# Sequence variants of a minibinder against a TetR/AcrR family regulator

A tyrosine on a helix is the most distinctive residue of this site on a TetR/AcrR family transcriptional regulator from Pseudomonadota. The site combines largely nonpolar helical residues with largely polar loops, and the binder is a 77-residue, three-helix protein. All structures and effects on binding are computed, not measured.

Target sequence: MGRSSQVKAQENRAKIVETACRLFRESGVENVSVAQVMAANAMTVGGFYKHFDSKDALVAEAFALAFDQSQQAWEQVYQRADAAAESRCAALVRQYLRNRATSNRCPLVAFAAPVVTGEVNEACAEAYVSGTEKLFETFVSEMTGADGSPPDAEDEDKARVLFAAMVGARLLAQAVGDAPWVKQMEAAVNKAASRPHRG

Starting binder: MTYAELFQAAYDAFNAFIREYGGASGRRGNREQNAARKALKEEIRALQAQFLRDNLHHSHDPDEVMRQVQQISDLFL

Here is the predicted structure of the unmutated complex.
Amino acid sequence: MGRSSQVKAQENRAKIVETACRLFRESGVENVSVAQVMAANAMTVGGFYKHFDSKDALVAEAFALAFDQSQQAWEQVYQRADAAAESRCAALVRQYLRNRATSNRCPLVAFAAPVVTGEVNEACAEAYVSGTEKLFETFVSEMTGADGSPPDAEDEDKARVLFAAMVGARLLAQAVGDAPWVKQMEAAVNKAASRPHRG
Amino acid sequence: MTYAELFQAAYDAFNAFIREYGGASGRRGNREQNAARKALKEEIRALQAQFLRDNLHHSHDPDEVMRQVQQISDLFL
């Protein structure tokens, strides 16, 4: 027997959020209408209001989904670093700077502008802040001291600097392209992430 | 201009844009597509402005007129 109409509605709703997440990351929130999201799912625009009260309601859920996806992707990098006996933070910085796919842009970079300008509502900004805090806190908590010893405050400050540096480098690489100075900057960030703290 | 006419005009403009530029793996984000998207937004905003001129000051329910404009913004902008 087929599933209830409630199950089908939940599946359609999830498709809308997933598509919105992808398109917002690729093109920016201001360049993607609800109609584009619905068309990409072969759904009518009228069907949107069965699931969401507004574009901003969709944007808030898409932000949350993008940060959840990033948390999962970062966890996989951390696990692979453990298997390779590599620093988790160094591995994450290296992988973060290698990823150039537009369909998988980091939400830290992709969603910052509309939050800063107030183009999106408070729920969207809260999703950005919450997701950013989780990624940041986890990254800092993964820092280790020399030879795997517990981190001291200087190790934790290094993690804070590395987080800021990798996000800034990713932003500039996406905006500027593959200029020699951009590559040198990325290499410098990777070098900093790979060096053991000396105290 | 009525709301139904505003909606249909916005929908037709959107569909024309999608037919030309909306391919799944096309050149999204290229200069030509971005210019066309901006032109679409300008067209829809012009339609909303006409709708407001025709309806806002004559309406017994101006909050509904503004809600209708916002719905078009949510859907197409």

In the starting complex, the target's Tyr49 meets Gln71 and Leu75 of binder helix 3. Leu75 also rests against target Val34 and Val45 and forms backbone hydrogen bonds with Val34 and Ala35. Binder helix 2 reaches the target loop at Glu30 and Asn31 through Lys41 and Arg37.

All mutations are in the binder. Each mutant is compared with the parent sequence, meaning the best design at that point, and its mutations are carried forward only if it ranks higher.

## 1. p.Asp74Tyr/p.Leu77Glu

With p.Asp74Tyr/p.Leu77Glu, the modelled interface deteriorates sharply. In the parent sequence, Asp74 on helix 3 lies against target Lys55, while the terminal Leu77 grazes target Glu30, Ser33 and Lys55. The mutant cannot be placed reliably on the target. Losing a carboxylate near Lys55 or adding one near Glu30 could be unfavorable, but the two effects cannot be separated.

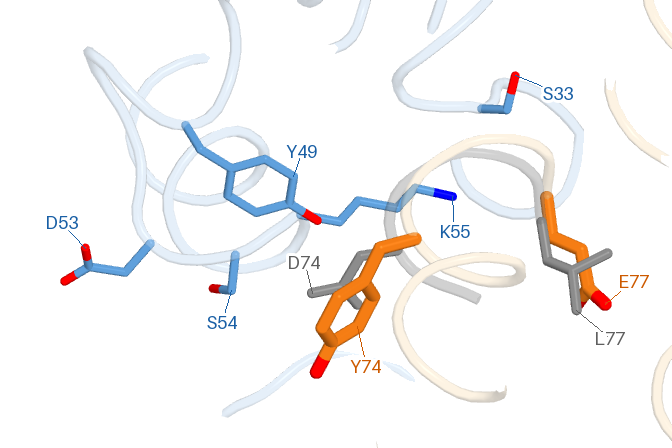
Binder mutations p.Asp74Tyr/p.Leu77Glu, with old side chains in gray, new ones in orange, and target Ser33, Tyr49, Asp53, Ser54 and Lys55 in blue. These views use one predicted model apiece and draw its polar contacts as dashes; some don't hold up in repeat predictions, and the text doesn't count them.

## 2. p.Lys41Glu

The p.Lys41Glu mutation leaves the modelled interaction essentially unchanged. Lys41 on binder helix 2 donates a hydrogen bond to the backbone of target Glu30, whereas glutamate finds no lasting partner. That bond appears to contribute little, since even charge reversal is tolerated.

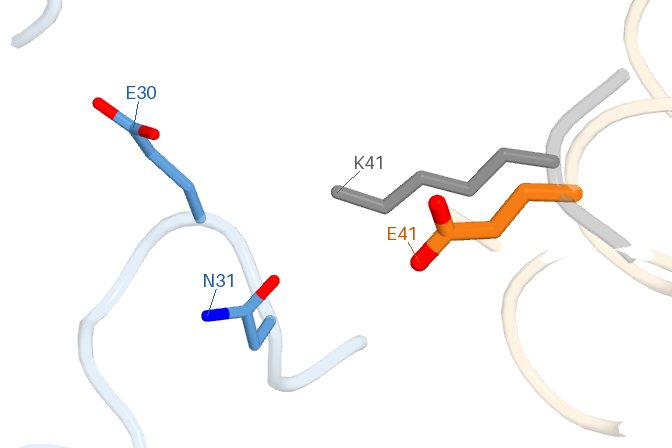
Binder mutation p.Lys41Glu beside target Glu30 and Asn31.

## 3. p.Gln71Phe/p.Phe76Leu

The p.Gln71Phe/p.Phe76Leu mutant is far less likely to bind, by the model. On helix 3 of the parent sequence, Gln71 contacts target Tyr49 and Phe76 covers target Ala35. The mutations put a bulky ring at the first position and remove one from the second. Either could disturb the fit, and no dependable binding geometry emerges to distinguish them.

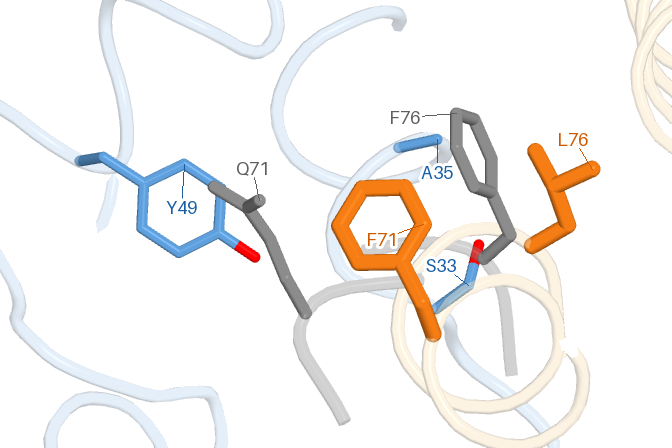
Binder mutations p.Gln71Phe/p.Phe76Leu with target Ser33, Ala35 and Tyr49.

## 4. p.Phe14His

The p.Phe14His mutation makes the modelled interaction stronger, and this mutant becomes the parent sequence. Phe14 on binder helix 1 lies across target Ala35, Gln36 and Ala39. Histidine keeps the Ala35 contact and adds a hydrogen bond to target Ser33. Elsewhere, binder Ile18 gains contact with target Gln36 and binder Asp74 with target Ser54, while binder Tyr11 leaves target Val45. The smaller side chain may let the surfaces settle together better, so the gain need not come from the hydrogen bond.

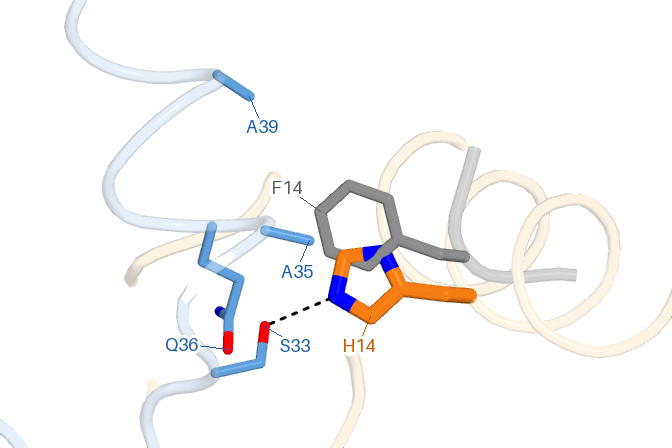
Binder mutation p.Phe14His among target Ser33, Ala35, Gln36 and Ala39.

## 5. p.Gln33Arg

Introducing p.Gln33Arg is expected to hurt binding. Gln33 on binder helix 2 has no persistent target contact, and arginine only brushes target Ser27. The binder shifts, however, and its Arg37 gains a hydrogen bond to the backbone of target Glu30 while approaching target Lys55. Repulsion between those positive side chains may outweigh the new bond.

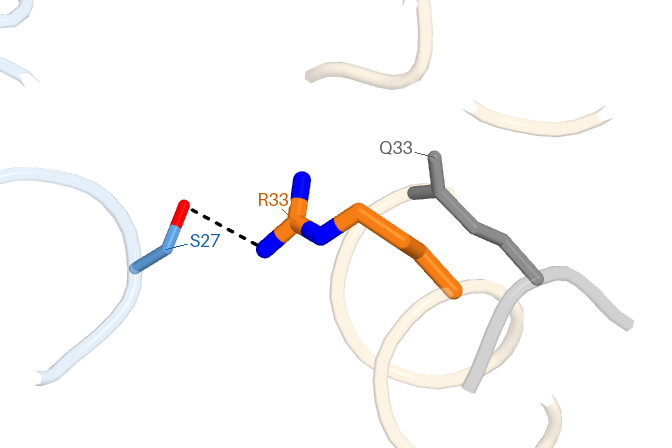
Binder mutation p.Gln33Arg near target Ser27.

## 6. p.His14Met

The modelled interface holds about level with p.His14Met, so the binder keeps His14. Methionine gives up the hydrogen bond to target Ser33 and the contact with Ala35, and leans on target Gln36 instead. The hydrogen bond thus seems replaceable by the packing of a flexible side chain of moderate size.

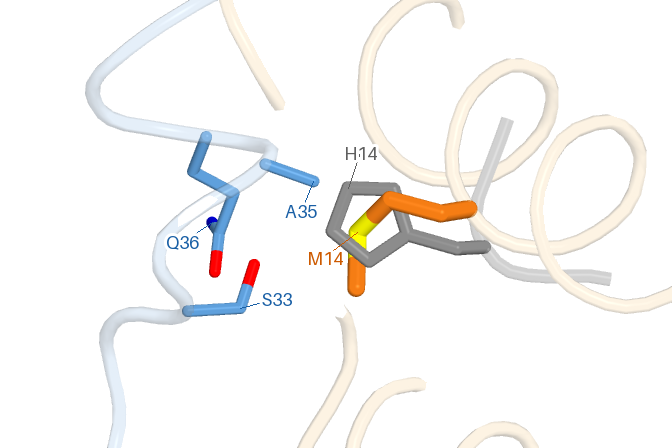
Binder mutation p.His14Met with target Ser33, Ala35 and Gln36.

## 7. p.Ala24Gly/p.Arg28Met

Together, p.Ala24Gly/p.Arg28Met make no appreciable difference to predicted binding. Ala24, in a binder loop, skims target Leu23, Ser27 and Gln36, and Arg28 on helix 2 bonds to the backbone of target Gln174 in the parent sequence. Neither replacement maintains a target contact, which suggests that these interactions are dispensable.

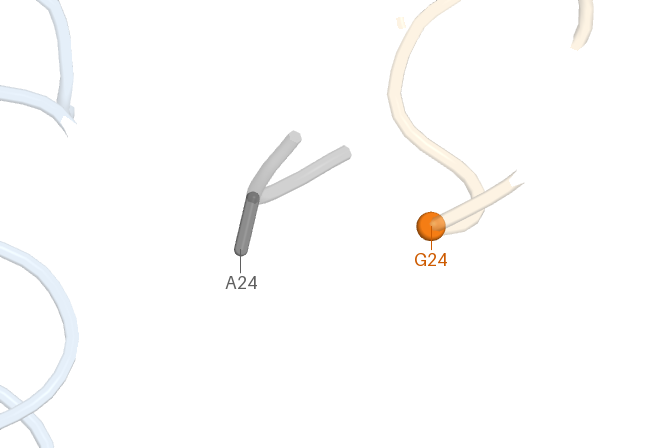
Binder mutation p.Ala24Gly, with the old binder laid onto the new pose and no target residue close enough to draw.

## 8. p.Arg27His

The p.Arg27His mutant is about as likely to bind as the parent sequence, by the model. Neither arginine nor histidine at this helix 2 position engages the target consistently, in keeping with the neutral result.

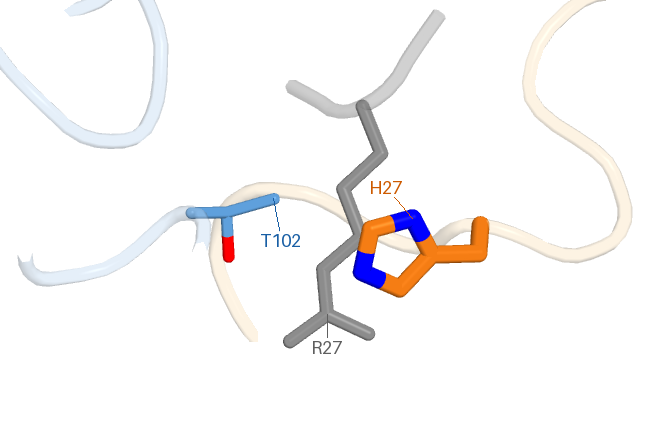
Binder mutation p.Arg27His and target Thr102, with the old binder superimposed on the new pose.

## 9. p.Arg27Tyr/p.Asp74Phe

Combining p.Arg27Tyr/p.Asp74Phe is expected to hurt binding severely. In the parent sequence, Arg27 has no regular partner, while Asp74 sits against target Ser54 and Lys55. The mutant has no trustworthy placement. A large nonpolar ring facing these polar target residues is the more plausible cause, although a contribution from binder Tyr27 cannot be excluded.

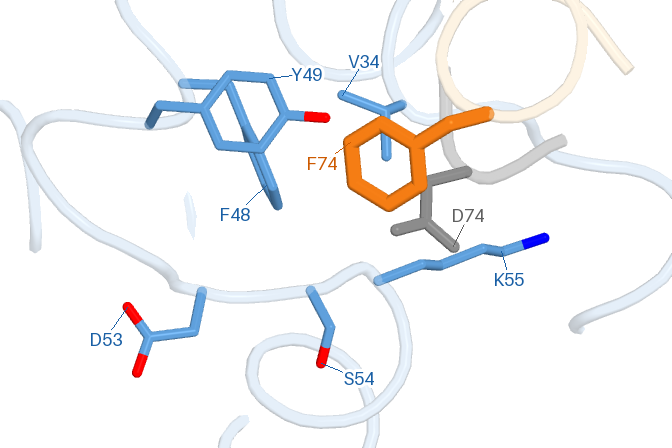
Binder mutation p.Asp74Phe with target Val34, Phe48, Tyr49, Asp53, Ser54 and Lys55.

## 10. p.His14Tyr/p.Arg28Met

With p.His14Tyr/p.Arg28Met, the modelled interaction gets much weaker. Binder Tyr14 retains the hydrogen bond to target Ser33 and the contact with Ala35, and it adds packing against target Gln36 and a bond to that residue's backbone. The backbone of binder Leu75 also gains a bond to Ser33. Meanwhile, binder Ile18 loses Gln36, and Met28 lacks arginine's bond to target Gln174.

Because p.Arg28Met is tolerated in mutant 7, suspicion falls on the tyrosine, though it is not tested alone. A large ring may fit poorly despite its extra contacts, consistent with histidine also outranking phenylalanine.

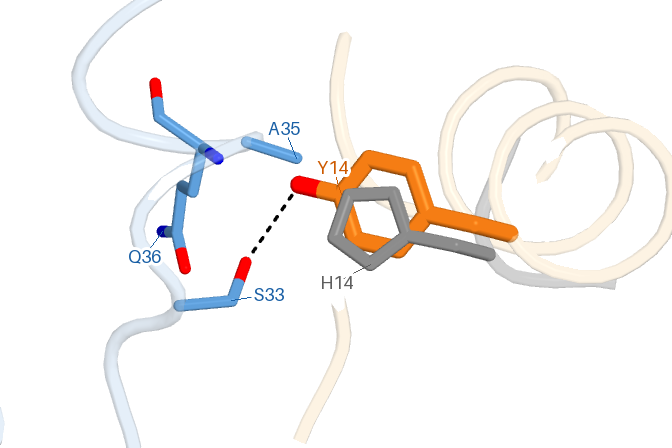
Binder mutation p.His14Tyr beside target Ser33, Ala35 and Gln36.

## 11. p.Ala24Thr/p.Asp74Ile

The p.Ala24Thr/p.Asp74Ile mutant is much less likely to bind, by the model. Binder Ala24 has only glancing contacts in the parent sequence, whereas Asp74 adjoins target Ser54 and Lys55. The mutant complex is too uncertain for its contacts to be read. Branched, nonpolar isoleucine may be a poor match for that polar patch, but the effect of the threonine is unresolved.

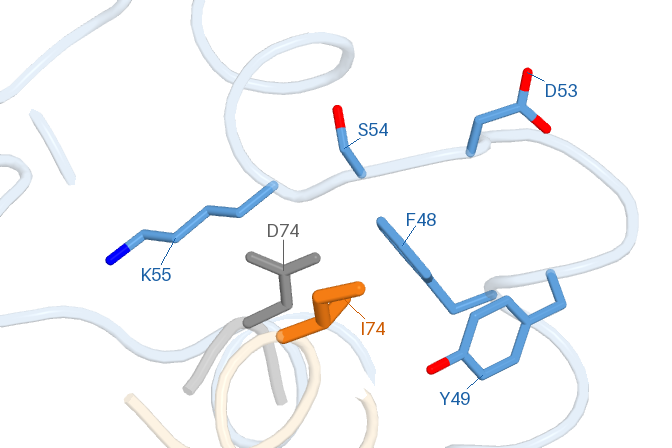
Binder mutation p.Asp74Ile with target Phe48, Tyr49, Asp53, Ser54 and Lys55.

## 12. p.Leu75Ala

On its own, p.Leu75Ala causes the modelled interface to deteriorate greatly. Leu75 on binder helix 3 nestles against target Val34 and Tyr49, with backbone hydrogen bonds to Val34 and Ala35. Alanine retains only the Ala35 bond. The binder moves, and its Arg27 bonds to the backbones of target Gln174 and Ala175 without making up the loss. Leucine's hydrophobic bulk probably both covers the nonpolar patch and aligns the backbone for pairing.

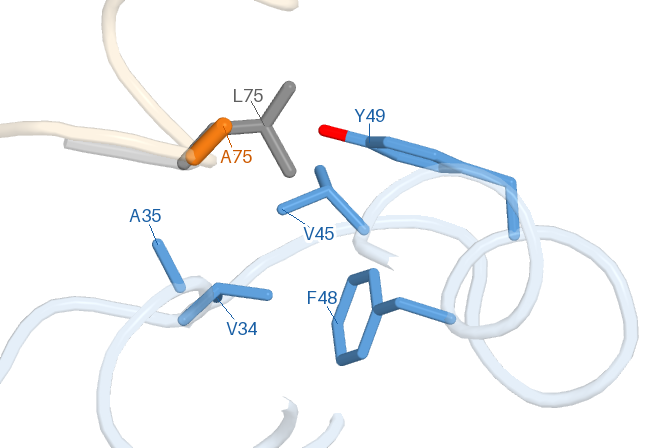
Binder mutation p.Leu75Ala among target Val34, Ala35, Val45, Phe48 and Tyr49.

## 13. p.Asp74Gln

The p.Asp74Gln mutation makes the modelled interaction far weaker. Glutamine stays against target Ser54 but loses Lys55. This single change shows that binder position 74 is sensitive even to a polar replacement. Aspartate's short reach, its negative charge near the lysine, or both are likely to matter, which could also account for mutants 1, 9 and 11.

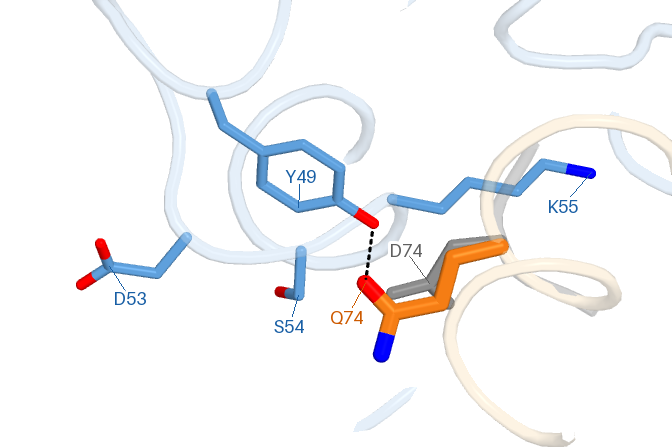
Binder mutation p.Asp74Gln near target Tyr49, Asp53, Ser54 and Lys55.

## 14. p.Leu77Met

With p.Leu77Met, the modelled interface improves, and the mutation joins p.Phe14His in the parent sequence. The binder's terminal leucine lightly contacts target Glu30, Val32, Ser33 and Lys55, and methionine makes similarly faint contact with all but Val32. The binder also shifts position. A more flexible terminal side chain might ease its seating, but the contacts do not explain the gain.

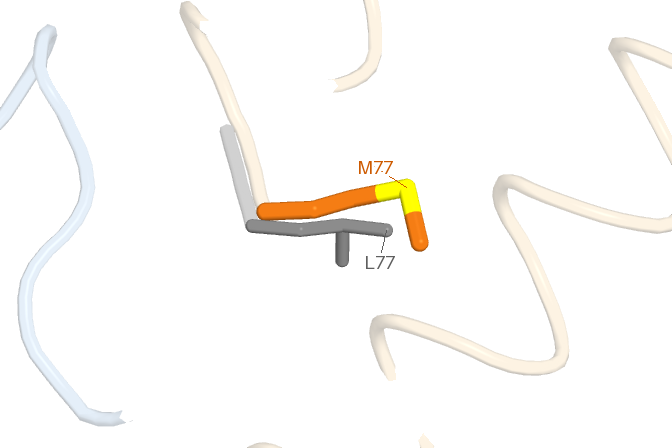
Binder mutation p.Leu77Met, with no target residue near enough to be drawn.

## 15. p.Arg27Lys/p.Gln71His

The pair p.Arg27Lys/p.Gln71His is expected to hurt binding substantially. In the current parent sequence, Arg27 just reaches target Val176 and Gly177, and lysine loses these contacts. Binder His71 still lies against target Tyr49, as glutamine does. Such modest differences do not account for so large a drop, and neither mutation can be singled out.

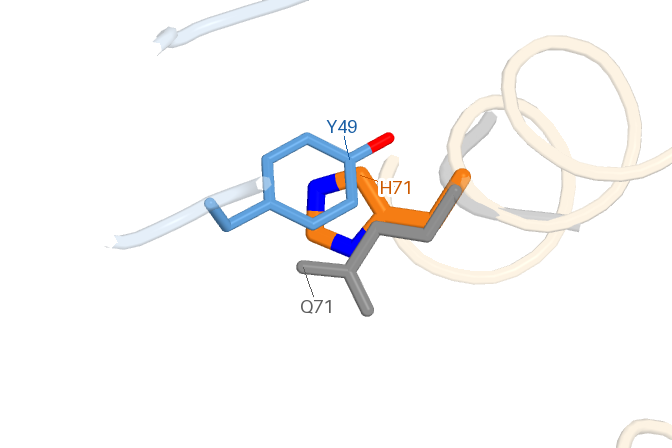
Binder mutation p.Gln71His beside target Tyr49.

## 16. p.Asn30Lys

After p.Asn30Lys, the modelled interaction stays much the same. Neither side chain at this position on binder helix 2 has a stable target contact, so the added charge appears to go unused.

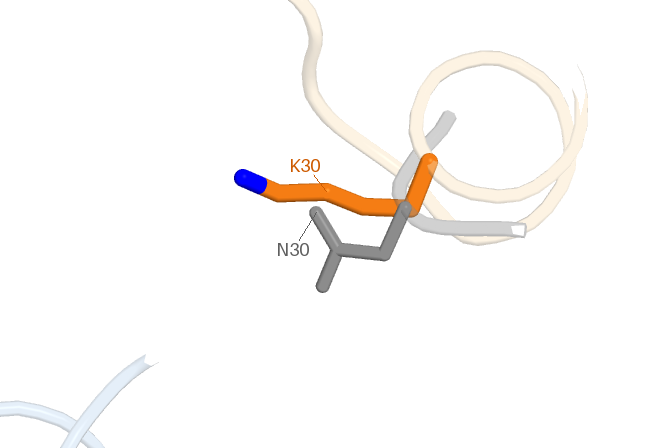
Binder mutation p.Asn30Lys, with no target residue within drawing distance.

## 17. p.Arg27Ile

The p.Arg27Ile mutant is less likely to bind, by the model. Isoleucine loses arginine's marginal contacts with target Val176 and Gly177. A branched hydrophobic residue may suit this edge of the interface less well than a polar one. Histidine is tolerated here in mutant 8, although in a parent sequence where Arg27 lacks those contacts.

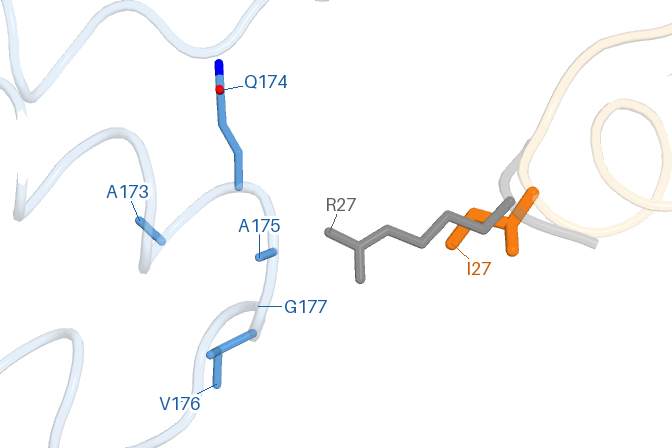
Binder mutation p.Arg27Ile with the target segment from Ala173 to Gly177.

## 18. p.Ile18Met/p.Asn34Arg

With p.Ile18Met/p.Asn34Arg, the modelled interaction gets stronger, and both mutations are kept. Met18 on binder helix 1 rests against target Gln36, as isoleucine does. Arg34 on binder helix 2, like the asparagine it replaces, only grazes target Asn31. The unchanged partners offer no clear explanation, and the credit belongs to the pair.

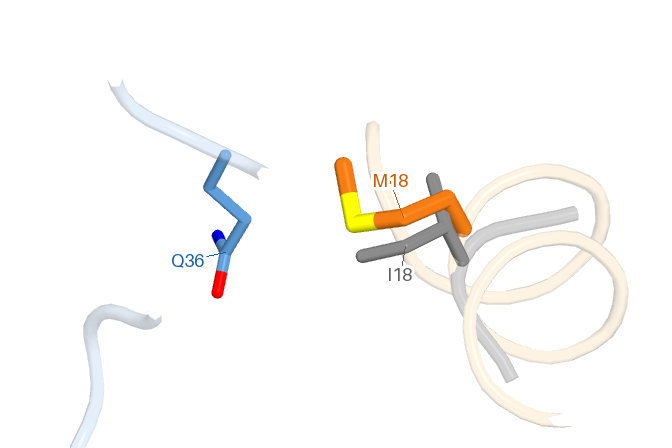
Binder mutation p.Ile18Met next to target Gln36.

## Final design and interface preferences

The best design is mutant 18, which carries p.Phe14His/p.Ile18Met/p.Asn34Arg/p.Leu77Met. By the model, it is far more likely to bind than the starting binder, and its interface is predicted with confidence.

Final binder: MTYAELFQAAYDAHNAFMREYGGASGRRGNREQRAARKALKEEIRALQAQFLRDNLHHSHDPDEVMRQVQQISDLFM

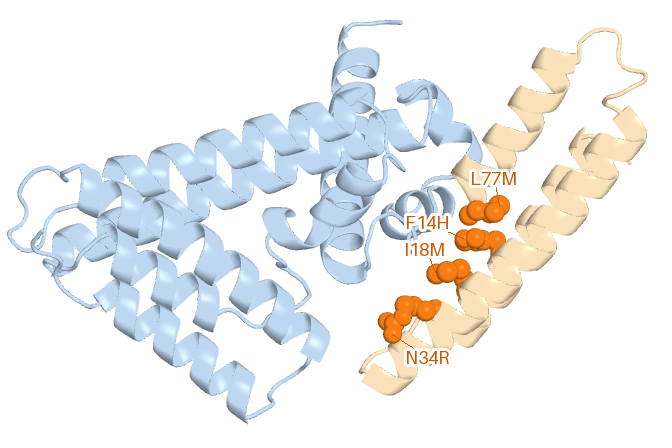
The whole final complex, with the target in pale blue, the binder in pale orange and side chains that differ from the start as orange spheres.

The predictions favor a binder anchored by the end of helix 3. Position 75 calls for leucine's hydrophobic bulk against target Val34, Val45 and Tyr49, with its backbone bonded to Ala35. Position 74 favors the short, acidic aspartate, which in the final complex lies against target Lys55 and bonds to the backbones of Val34 and Lys55. Binder Gln71 and Phe76 are best retained, although the evidence comes only from double mutants.

On helix 1, the predictions favor histidine or methionine at position 14, facing the target stretch from Ser33 to Gln36. Binder Met18, against Gln36, is favored jointly with Arg34, and methionine is preferred to leucine at position 77. On helix 2, Arg37 forms hydrogen bonds with target Asn31 and Gln36 but is never varied, while the bond from binder Lys41 to target Glu30 appears optional.

The binder changes to avoid, according to the predictions, are replacing Asp74, shortening Leu75 to alanine, placing arginine at position 33 or isoleucine at position 27, and probably putting a large aromatic ring at position 14.